Interviewer: The target is a nucleotidyltransferase from Poribacteria bacterium: MKLADIQKTLAESKDEIRREYKAEIQGIFGSYARGDFHADSDLDLLADFGESASLFDLVGLEEFLEAQFGCKVDVVSRRALRKEVRDAVAKEMVRL

The starting antibody Fv is: VH: DVQLVEPGAELVQPGASVKMSCKASGYDISDYPMNWEKQRPGKGLEWIGNINEIFDYTNYDDKFKSKATLTIDTSSNTAYMQLSSLTSEDSAVYYCTRSYPLLPAYWGQGTSVTVSS VL: DIVMTQSQKFMSTSVGDRVSITCKASQNRRLRVAWYQQKPGQSPKALIYLASDRFTGVPDRFTGSGSGTDFTLTISNVQSEDLADYFCLQYTTHPYTFGGGTKLEIK

In silico complex, binder last:
Amino acid sequence: MKLADIQKTLAESKDEIRREYKAEIQGIFGSYARGDFHADSDLDLLADFGESASLFDLVGLEEFLEAQFGCKVDVVSRRALRKEVRDAVAKEMVRL
Amino acid sequence: DVQLVEPGAELVQPGASVKMSCKASGYDISDYPMNWEKQRPGKGLEWIGNINEIFDYTNYDDKFKSKATLTIDTSSNTAYMQLSSLTSEDSAVYYCTRSYPLLPAYWGQGTSVTVSS
Amino acid sequence: DIVMTQSQKFMSTSVGDRVSITCKASQNRRLRVAWYQQKPGQSPKALIYLASDRFTGVPDRFTGSGSGTDFTLTISNVQSEDLADYFCLQYTTHPYTFGGGTKLEIK
């Protein structure tokens, strides 16, 4: 699975993601961004959620993207990103 | 324009296998999931499964896991479904459908499979 | 599996009427729901996706609505060419599941 194909799919889904899940994907991080992923690695995505978004929007977005990519997707809200991992995410993140 | 071309009819013997094609044009078949559906006369539609080449997955409804095999040939831009161990229950029209992005949005004309008694 | 139930098997109407076709899901959750039209001798054609969005080229007289477990396709100002089978689909979880269909007849 190529990073470019993931980026293209996310771009094509941008309007549905914003409208249905109140979110905007900011970038790809973790093993997929580093290129050291395995067959069962999660796809790690950083997202901004609107103020009215709930946990249902996050879970729904993960489910939607898992159906698209055929792998586990872990969506992390930028607001919820723990301080101790922020630098690591910023260094490795592939922006959309 | 997106088009999916399927053979119109297949007449097959009980116990045999049939492999039907779905030739895509207007896009690269590897870029989007291809679904397959079964429709018996006067019956509703049943989703058989889907396949995606770029993201390398295949999903089946459990009812079809031992019946259907989905493949893609990227060089010919063609999807295939093989049905095995045919019985009269398999006589139906079978559709291929391209997703948009997850919706089965673009439909072929269907292949009518008749399993002779 | 999520069962999609269309309790109306047949509906009869006249040109110019307004009809509503219903579809009920077996689970109360966020669902992606679509509606299809299948005219006699033809492949299904997508009308509605995400419960309420019209697919490209679909006339304004077709509207989708609903959430939770209850979904409706409404056809306003019915035309003679609307003679078809109509069915819903949930495409949220595998397996994707279709409603049993509603045959619309035009007097």

Designer: All structures and binding effects here come from computation rather than measurement.

Interviewer: Numbering each chain sequentially, the first step combines VH I54R with VL R30M/R32W. What do the original residues touch?

Designer: VH Ile54 rests against target Asp5. VL Arg30 hydrogen-bonds to the target's Glu20 backbone, contacts Tyr21 and forms a salt bridge with Asp57, while VL Arg32 hydrogen-bonds to target Tyr21. Predicted affinity is far lower, and no reliable binding arrangement emerges. Lost polar contacts may matter, but no single change can be blamed. The start remains the reference.

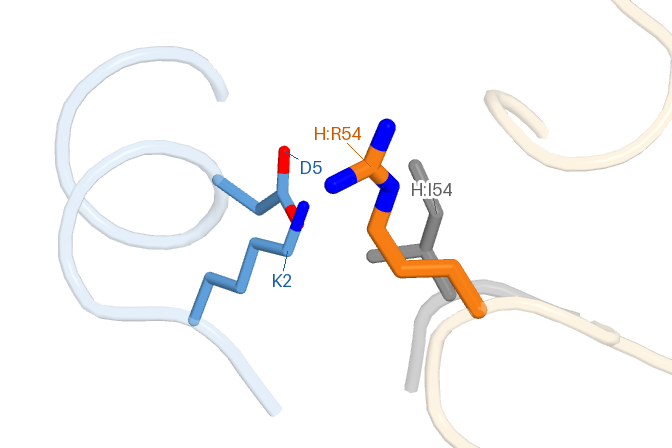
VH I54R is overlaid on the earlier pose near target Lys2 and Asp5, with the old side chain gray, the new orange and target residues blue. In every panel, a dashed line is a polar contact in that particular model; some don't hold up in repeat predictions, and the text doesn't count them.

Interviewer: What about VH F55Y, in CDR-H2?

Designer: Phe55 nestles among target Met1, Asp5, Ile6, Thr9 and Phe69. The modelled interface deteriorates sharply, leaving the antibody's placement uncertain. This largely nonpolar pocket probably cannot satisfy an added hydroxyl.

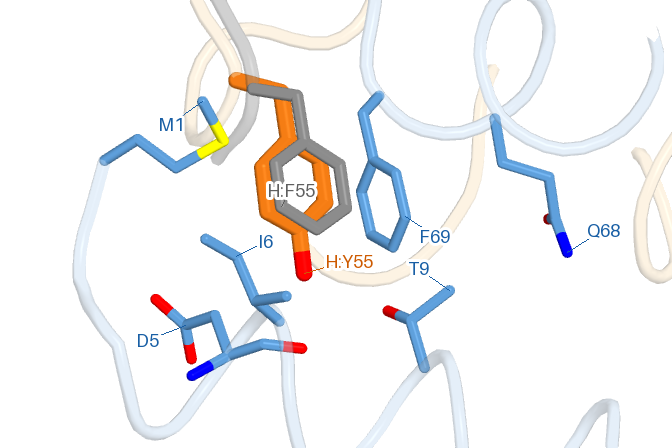
VH F55Y is overlaid on the earlier pose near target Met1, Ile6 and Phe69.

Interviewer: And VH P101N, in CDR-H3?

Designer: Pro101 lies against target Phe64. The variant is a better predicted binder and becomes the reference. Asn101 hydrogen-bonds to target Ser13 and Glu16, suggesting that its amide reaches polar partners proline cannot use.

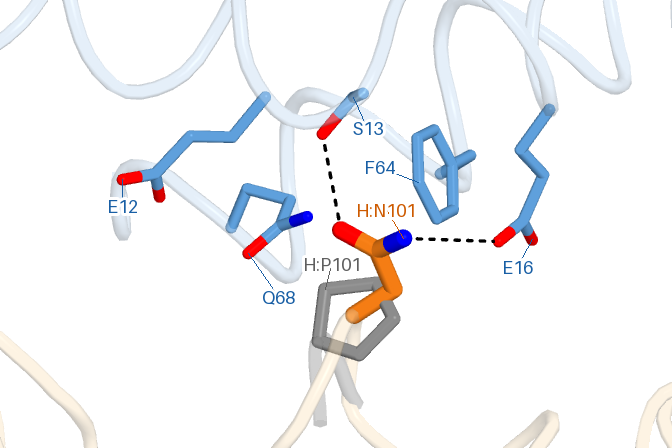
VH P101N appears with target Ser13, Glu16 and Phe64.

Interviewer: How does VH P33I fare?

Designer: Pro33, in CDR-H1, has no stable target contact. Predicted affinity is lower. Ile33 only grazes target Ala67 and Gln68, although VH Tyr57 gains contact with Gln68. These contacts don't explain the decline.

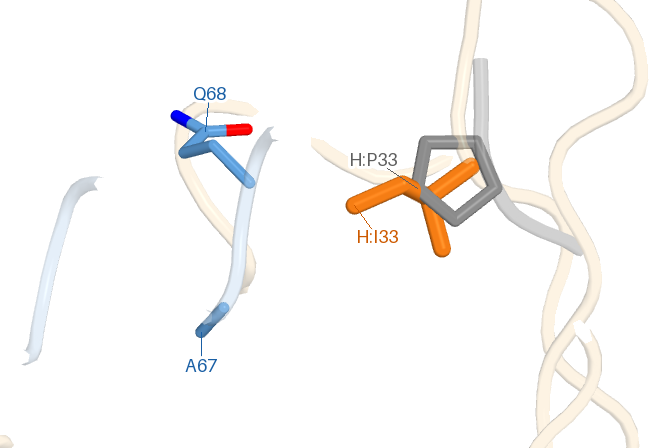
VH P33I appears with target Ala67 and Gln68.

Interviewer: What does VL R29V do?

Designer: Arg29, in CDR-L1, forms a salt bridge with target Glu63. This variant is a much poorer predicted binder. Valine makes no lasting contact, and VH Phe55 loses target Thr9. Removing a positive charge near an acidic surface is a plausible cause.

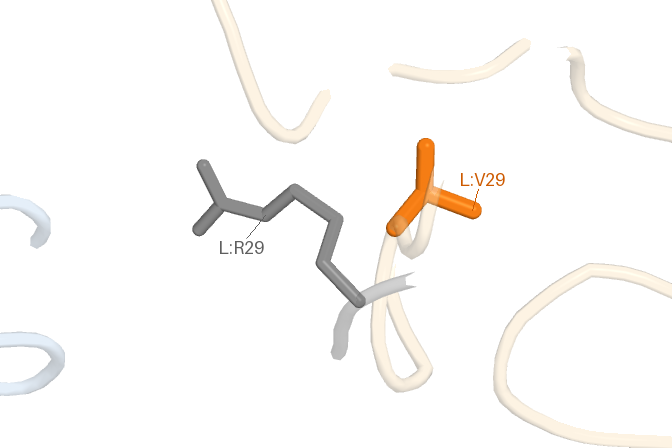
VL R29V is shown with the old binder overlaid on the new pose.

Interviewer: And VH Y32E, in CDR-H1?

Designer: Tyr32 leans on target Glu12 and hydrogen-bonds to it. The modelled interface deteriorates. The new glutamate sits close to Glu12, probably replacing attraction with repulsion.

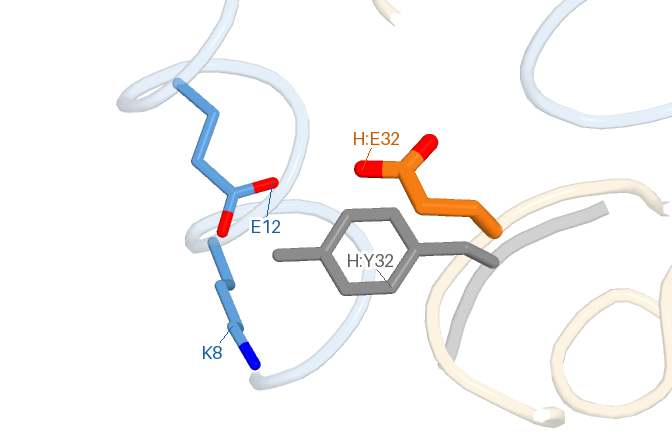
VH Y32E appears with target Lys8 and Glu12.

Interviewer: What happens when a step combines VH P33I/Y57F with VL H94K?

Designer: VH Tyr57, in CDR-H2, hydrogen-bonds to the target's Ala67 backbone and contacts Phe69 and Gly70. Neither VH Pro33 nor VL His94, in CDR-L3, consistently reaches the target. Predicted affinity is higher, so all three changes enter the reference. VH Phe57 lies against target Gln68, Phe69 and Gly70, VH Ile33 brushes Ala67 and Gln68, and VL Lys94 finds no steady partner. Since P33I alone is unfavorable, better ring packing is a tempting explanation, but Y57F is never isolated.

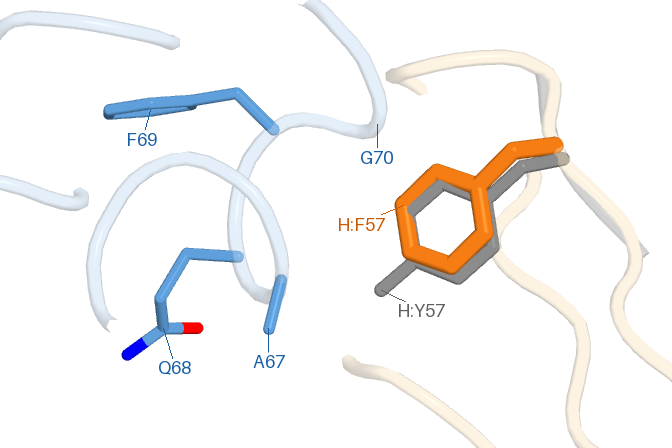
VH Y57F appears with target Ala67, Gln68, Phe69 and Gly70.

Interviewer: What about VL L50I, in CDR-L2?

Designer: Leu50 touches target Glu16 and Glu20. Predicted affinity is essentially unchanged, and the reference keeps leucine. Isoleucine preserves both contacts, as might be expected of an isomer. VH Asn101 gains packing against target Ser13, and VL Arg32 against target Phe64, without evident benefit.

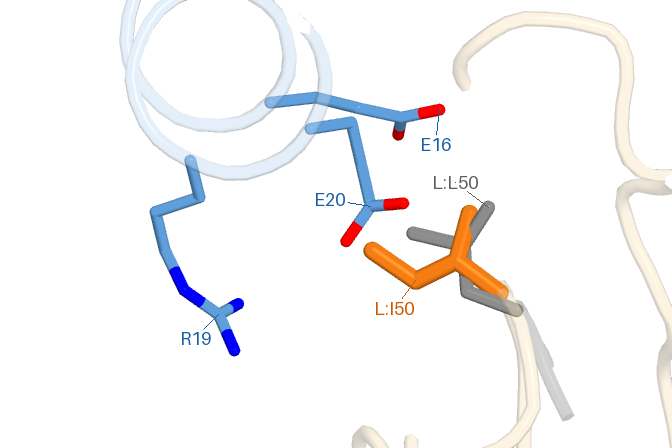
VL L50I appears with target Glu16, Arg19 and Glu20.

Interviewer: And VH I54Y?

Designer: Ile54, in CDR-H2, contacts target Asp5. The variant is a far poorer predicted binder, with no dependable pose. Tyrosine may be too large here, as arginine may be in the first step.

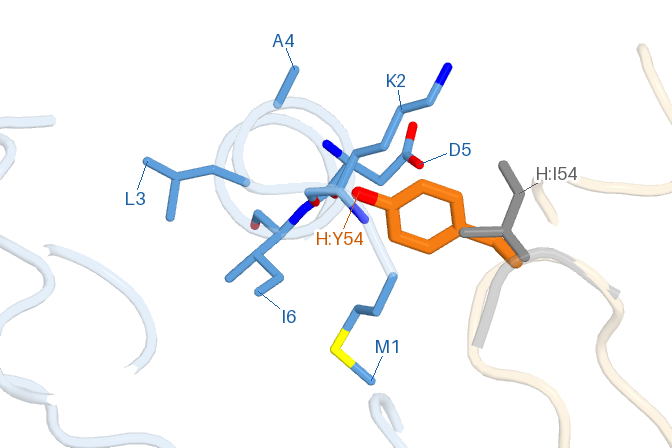
VH I54Y is overlaid on the earlier pose near target Met1 through Ile6.

Interviewer: How does VL R30H turn out?

Designer: Arg30, in CDR-L1, links target Glu20, Tyr21 and Asp57. Predicted affinity is lower. Histidine merely skims Glu20, and VH Asn101 loses its packing against target Glu16. Shorter and mostly neutral, histidine seems unable to replace the salt bridge.

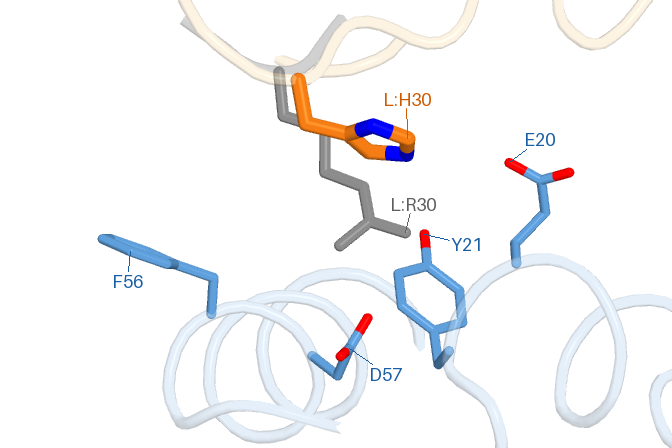
VL R30H appears with target Glu20, Tyr21, Phe56 and Asp57.

Interviewer: What about VH L102Y, in CDR-H3?

Designer: Leu102 fits against target Phe64, Ala67 and Gln68. The modelled interface deteriorates severely, and no convincing complex is predicted. A longer, rigid ring with a polar tip probably fits poorly against this helix.

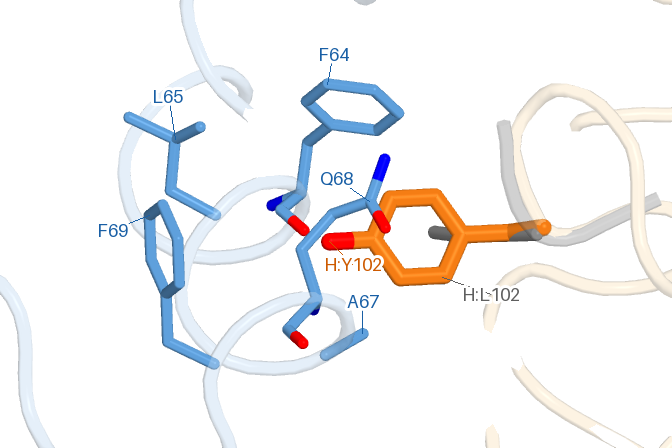
VH L102Y is overlaid on the earlier pose near target Phe64, Ala67 and Gln68.

Interviewer: And VL R30Q?

Designer: Again the change replaces the arginine that engages target Glu20, Tyr21 and Asp57. The result is a poorer predicted binder. Glutamine only brushes target Phe56, while VH Asn101 loses packing against target Glu16 and Phe64. Hydrogen-bonding ability apparently cannot substitute for arginine's reach and charge.

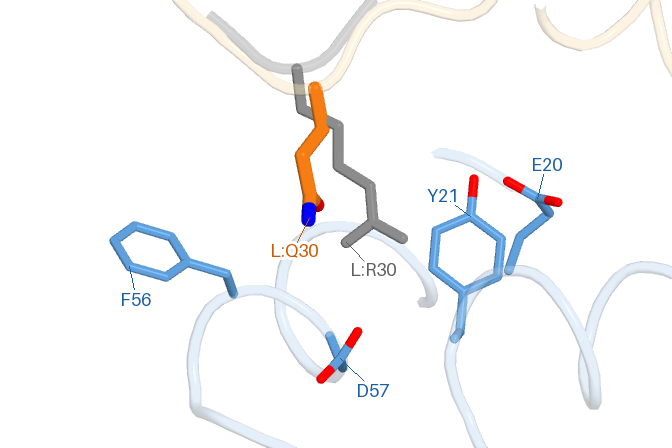
VL R30Q appears with target Glu20, Tyr21, Phe56 and Asp57.

Interviewer: What does VL L50V do?

Designer: Leu50 sits against target Glu16 and Glu20. The modelled interface improves, and valine joins the reference. Both contacts persist, with the same neighboring gains seen for isoleucine, so contacts alone don't explain the difference. Perhaps the smaller side chain fits more easily.

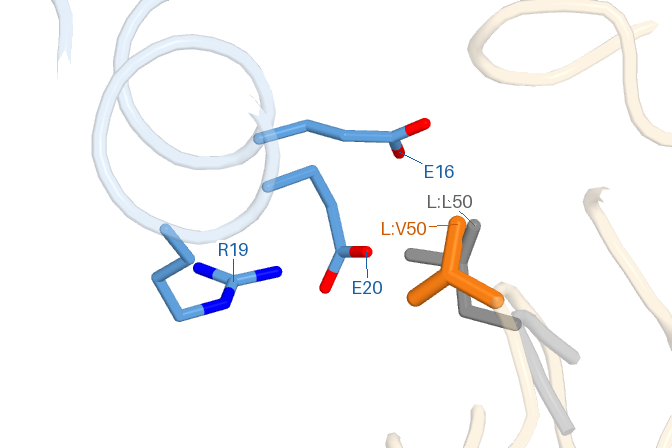
VL L50V appears with target Glu16, Arg19 and Glu20.

Interviewer: How about VH F57L?

Designer: Phe57 covers target Gln68, Phe69 and Gly70. Predicted affinity is much lower, and the antibody cannot be placed reliably. This helix end may need a broad, flat ring, which leucine lacks.

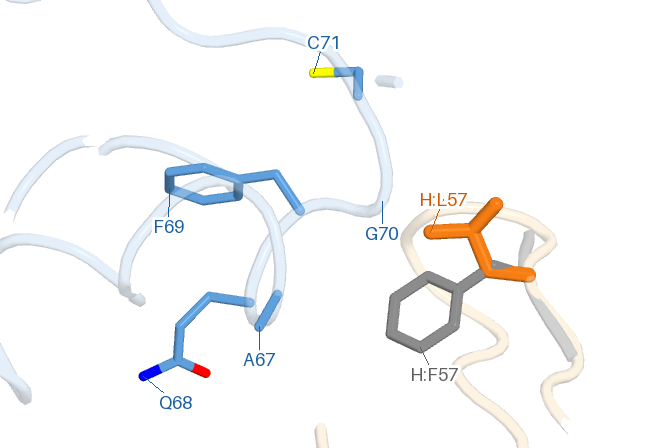
VH F57L is overlaid on the earlier pose near target Gln68, Phe69 and Gly70.

Interviewer: And VH F55W?

Designer: Phe55 occupies the pocket formed by target Met1, Asp5, Ile6, Thr9 and Phe69. Tryptophan gives a far poorer predicted binder. It keeps Met1, Ile6 and Phe69 but loses Asp5 and Thr9, suggesting that the larger ring cannot seat as well.

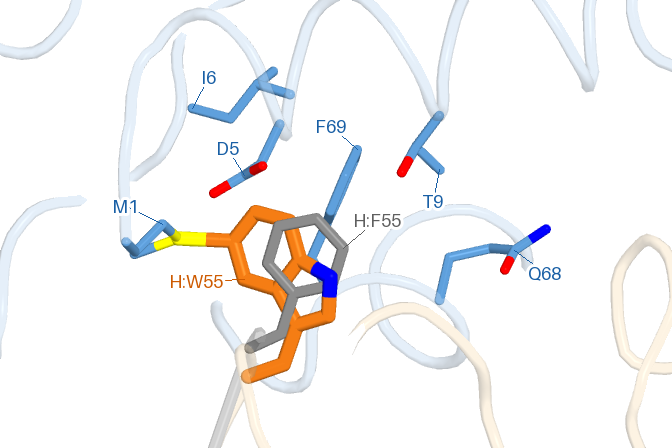
VH F55W appears with target Met1, Asp5, Ile6, Thr9 and Phe69.

Interviewer: What about VH F55M?

Designer: The change starts from phenylalanine in that same pocket. Predicted affinity is lower, though less drastically. Methionine retains target Met1, Asp5 and Phe69 but loses Ile6 and Thr9. Its flexible chain probably adapts to the pocket without filling it.

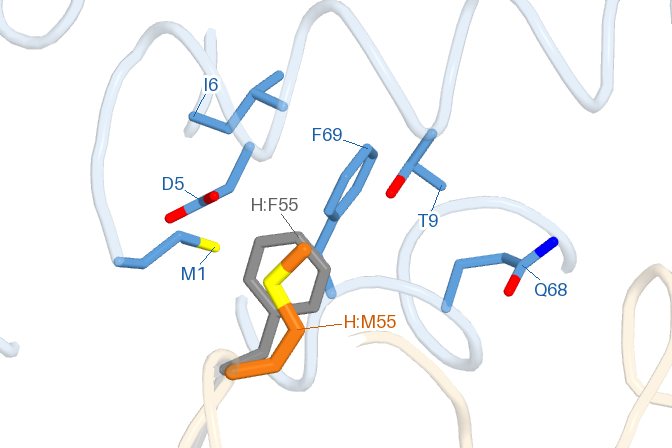
VH F55M appears with target Met1, Asp5, Ile6, Thr9 and Phe69.

Interviewer: And VH N52R, in CDR-H2?

Designer: Asn52 has no persistent target contact. The modelled interface improves, making this variant the reference. Arginine hydrogen-bonds to both the backbone and side chain of target Gln68, apparently spanning a gap asparagine cannot.

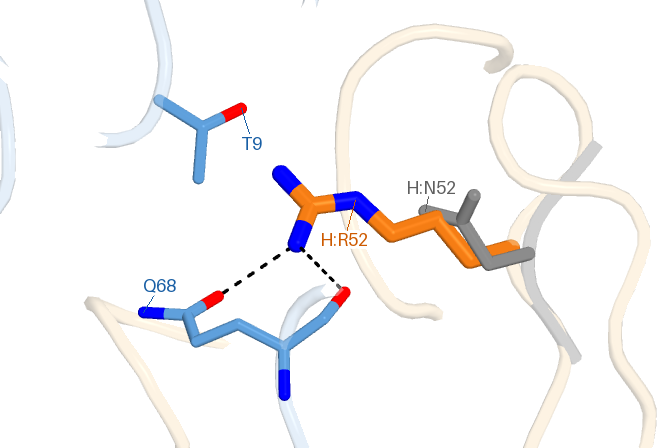
VH N52R appears with target Thr9 and Gln68.

Interviewer: Which design comes out best overall?

Designer: The one carrying VH P33I/N52R/Y57F/P101N and VL L50V/H94K. It is a far better predicted binder than the start, with a confidently modelled interface: VH: DVQLVEPGAELVQPGASVKMSCKASGYDISDYIMNWEKQRPGKGLEWIGNIREIFDFTNYDDKFKSKATLTIDTSSNTAYMQLSSLTSEDSAVYYCTRSYNLLPAYWGQGTSVTVSS VL: DIVMTQSQKFMSTSVGDRVSITCKASQNRRLRVAWYQQKPGQSPKALIYVASDRFTGVPDRFTGSGSGTDFTLTISNVQSEDLADYFCLQYTTKPYTFGGGTKLEIK

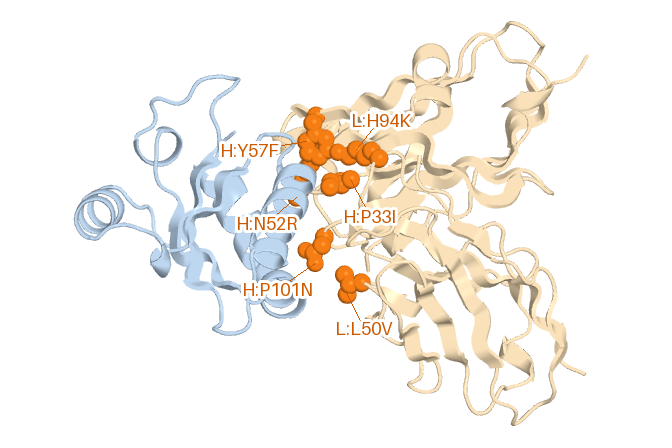
The final complex shows the target in pale blue, the binder in pale orange and the changed side chains as orange spheres.

Interviewer: What does this target want from a binder?

Designer: The predictions favor closely fitted nonpolar side chains on VH: Phe55 in the pocket around target Ile6 and Phe69, Ile54 beside Asp5, the Phe57 ring over Gln68 to Gly70, and Leu102 against Phe64 and Ala67. On VL, compact Val50 suits the spot beside target Glu20.

Around these, they favor hydrogen bonds from VH Tyr32 to target Glu12, VH Asn101 to Ser13 and Glu16, and VH Arg52 to Gln68. Salt bridges in the final model join VL Arg30 to target Asp57, VL Arg32 to Glu63, VL Asp53 to Arg19, and VH Asp31 to Lys8, though only Arg30 among these is varied alone. VL Arg29 also appears worth keeping, despite lacking a steady contact in that model.

The predictions disfavor tyrosine at VH 54 or 102, tyrosine, tryptophan or methionine at VH 55, losing the ring at VH 57, placing a negative charge beside target Glu12, and trading the CDR-L1 arginines for shorter, neutral residues.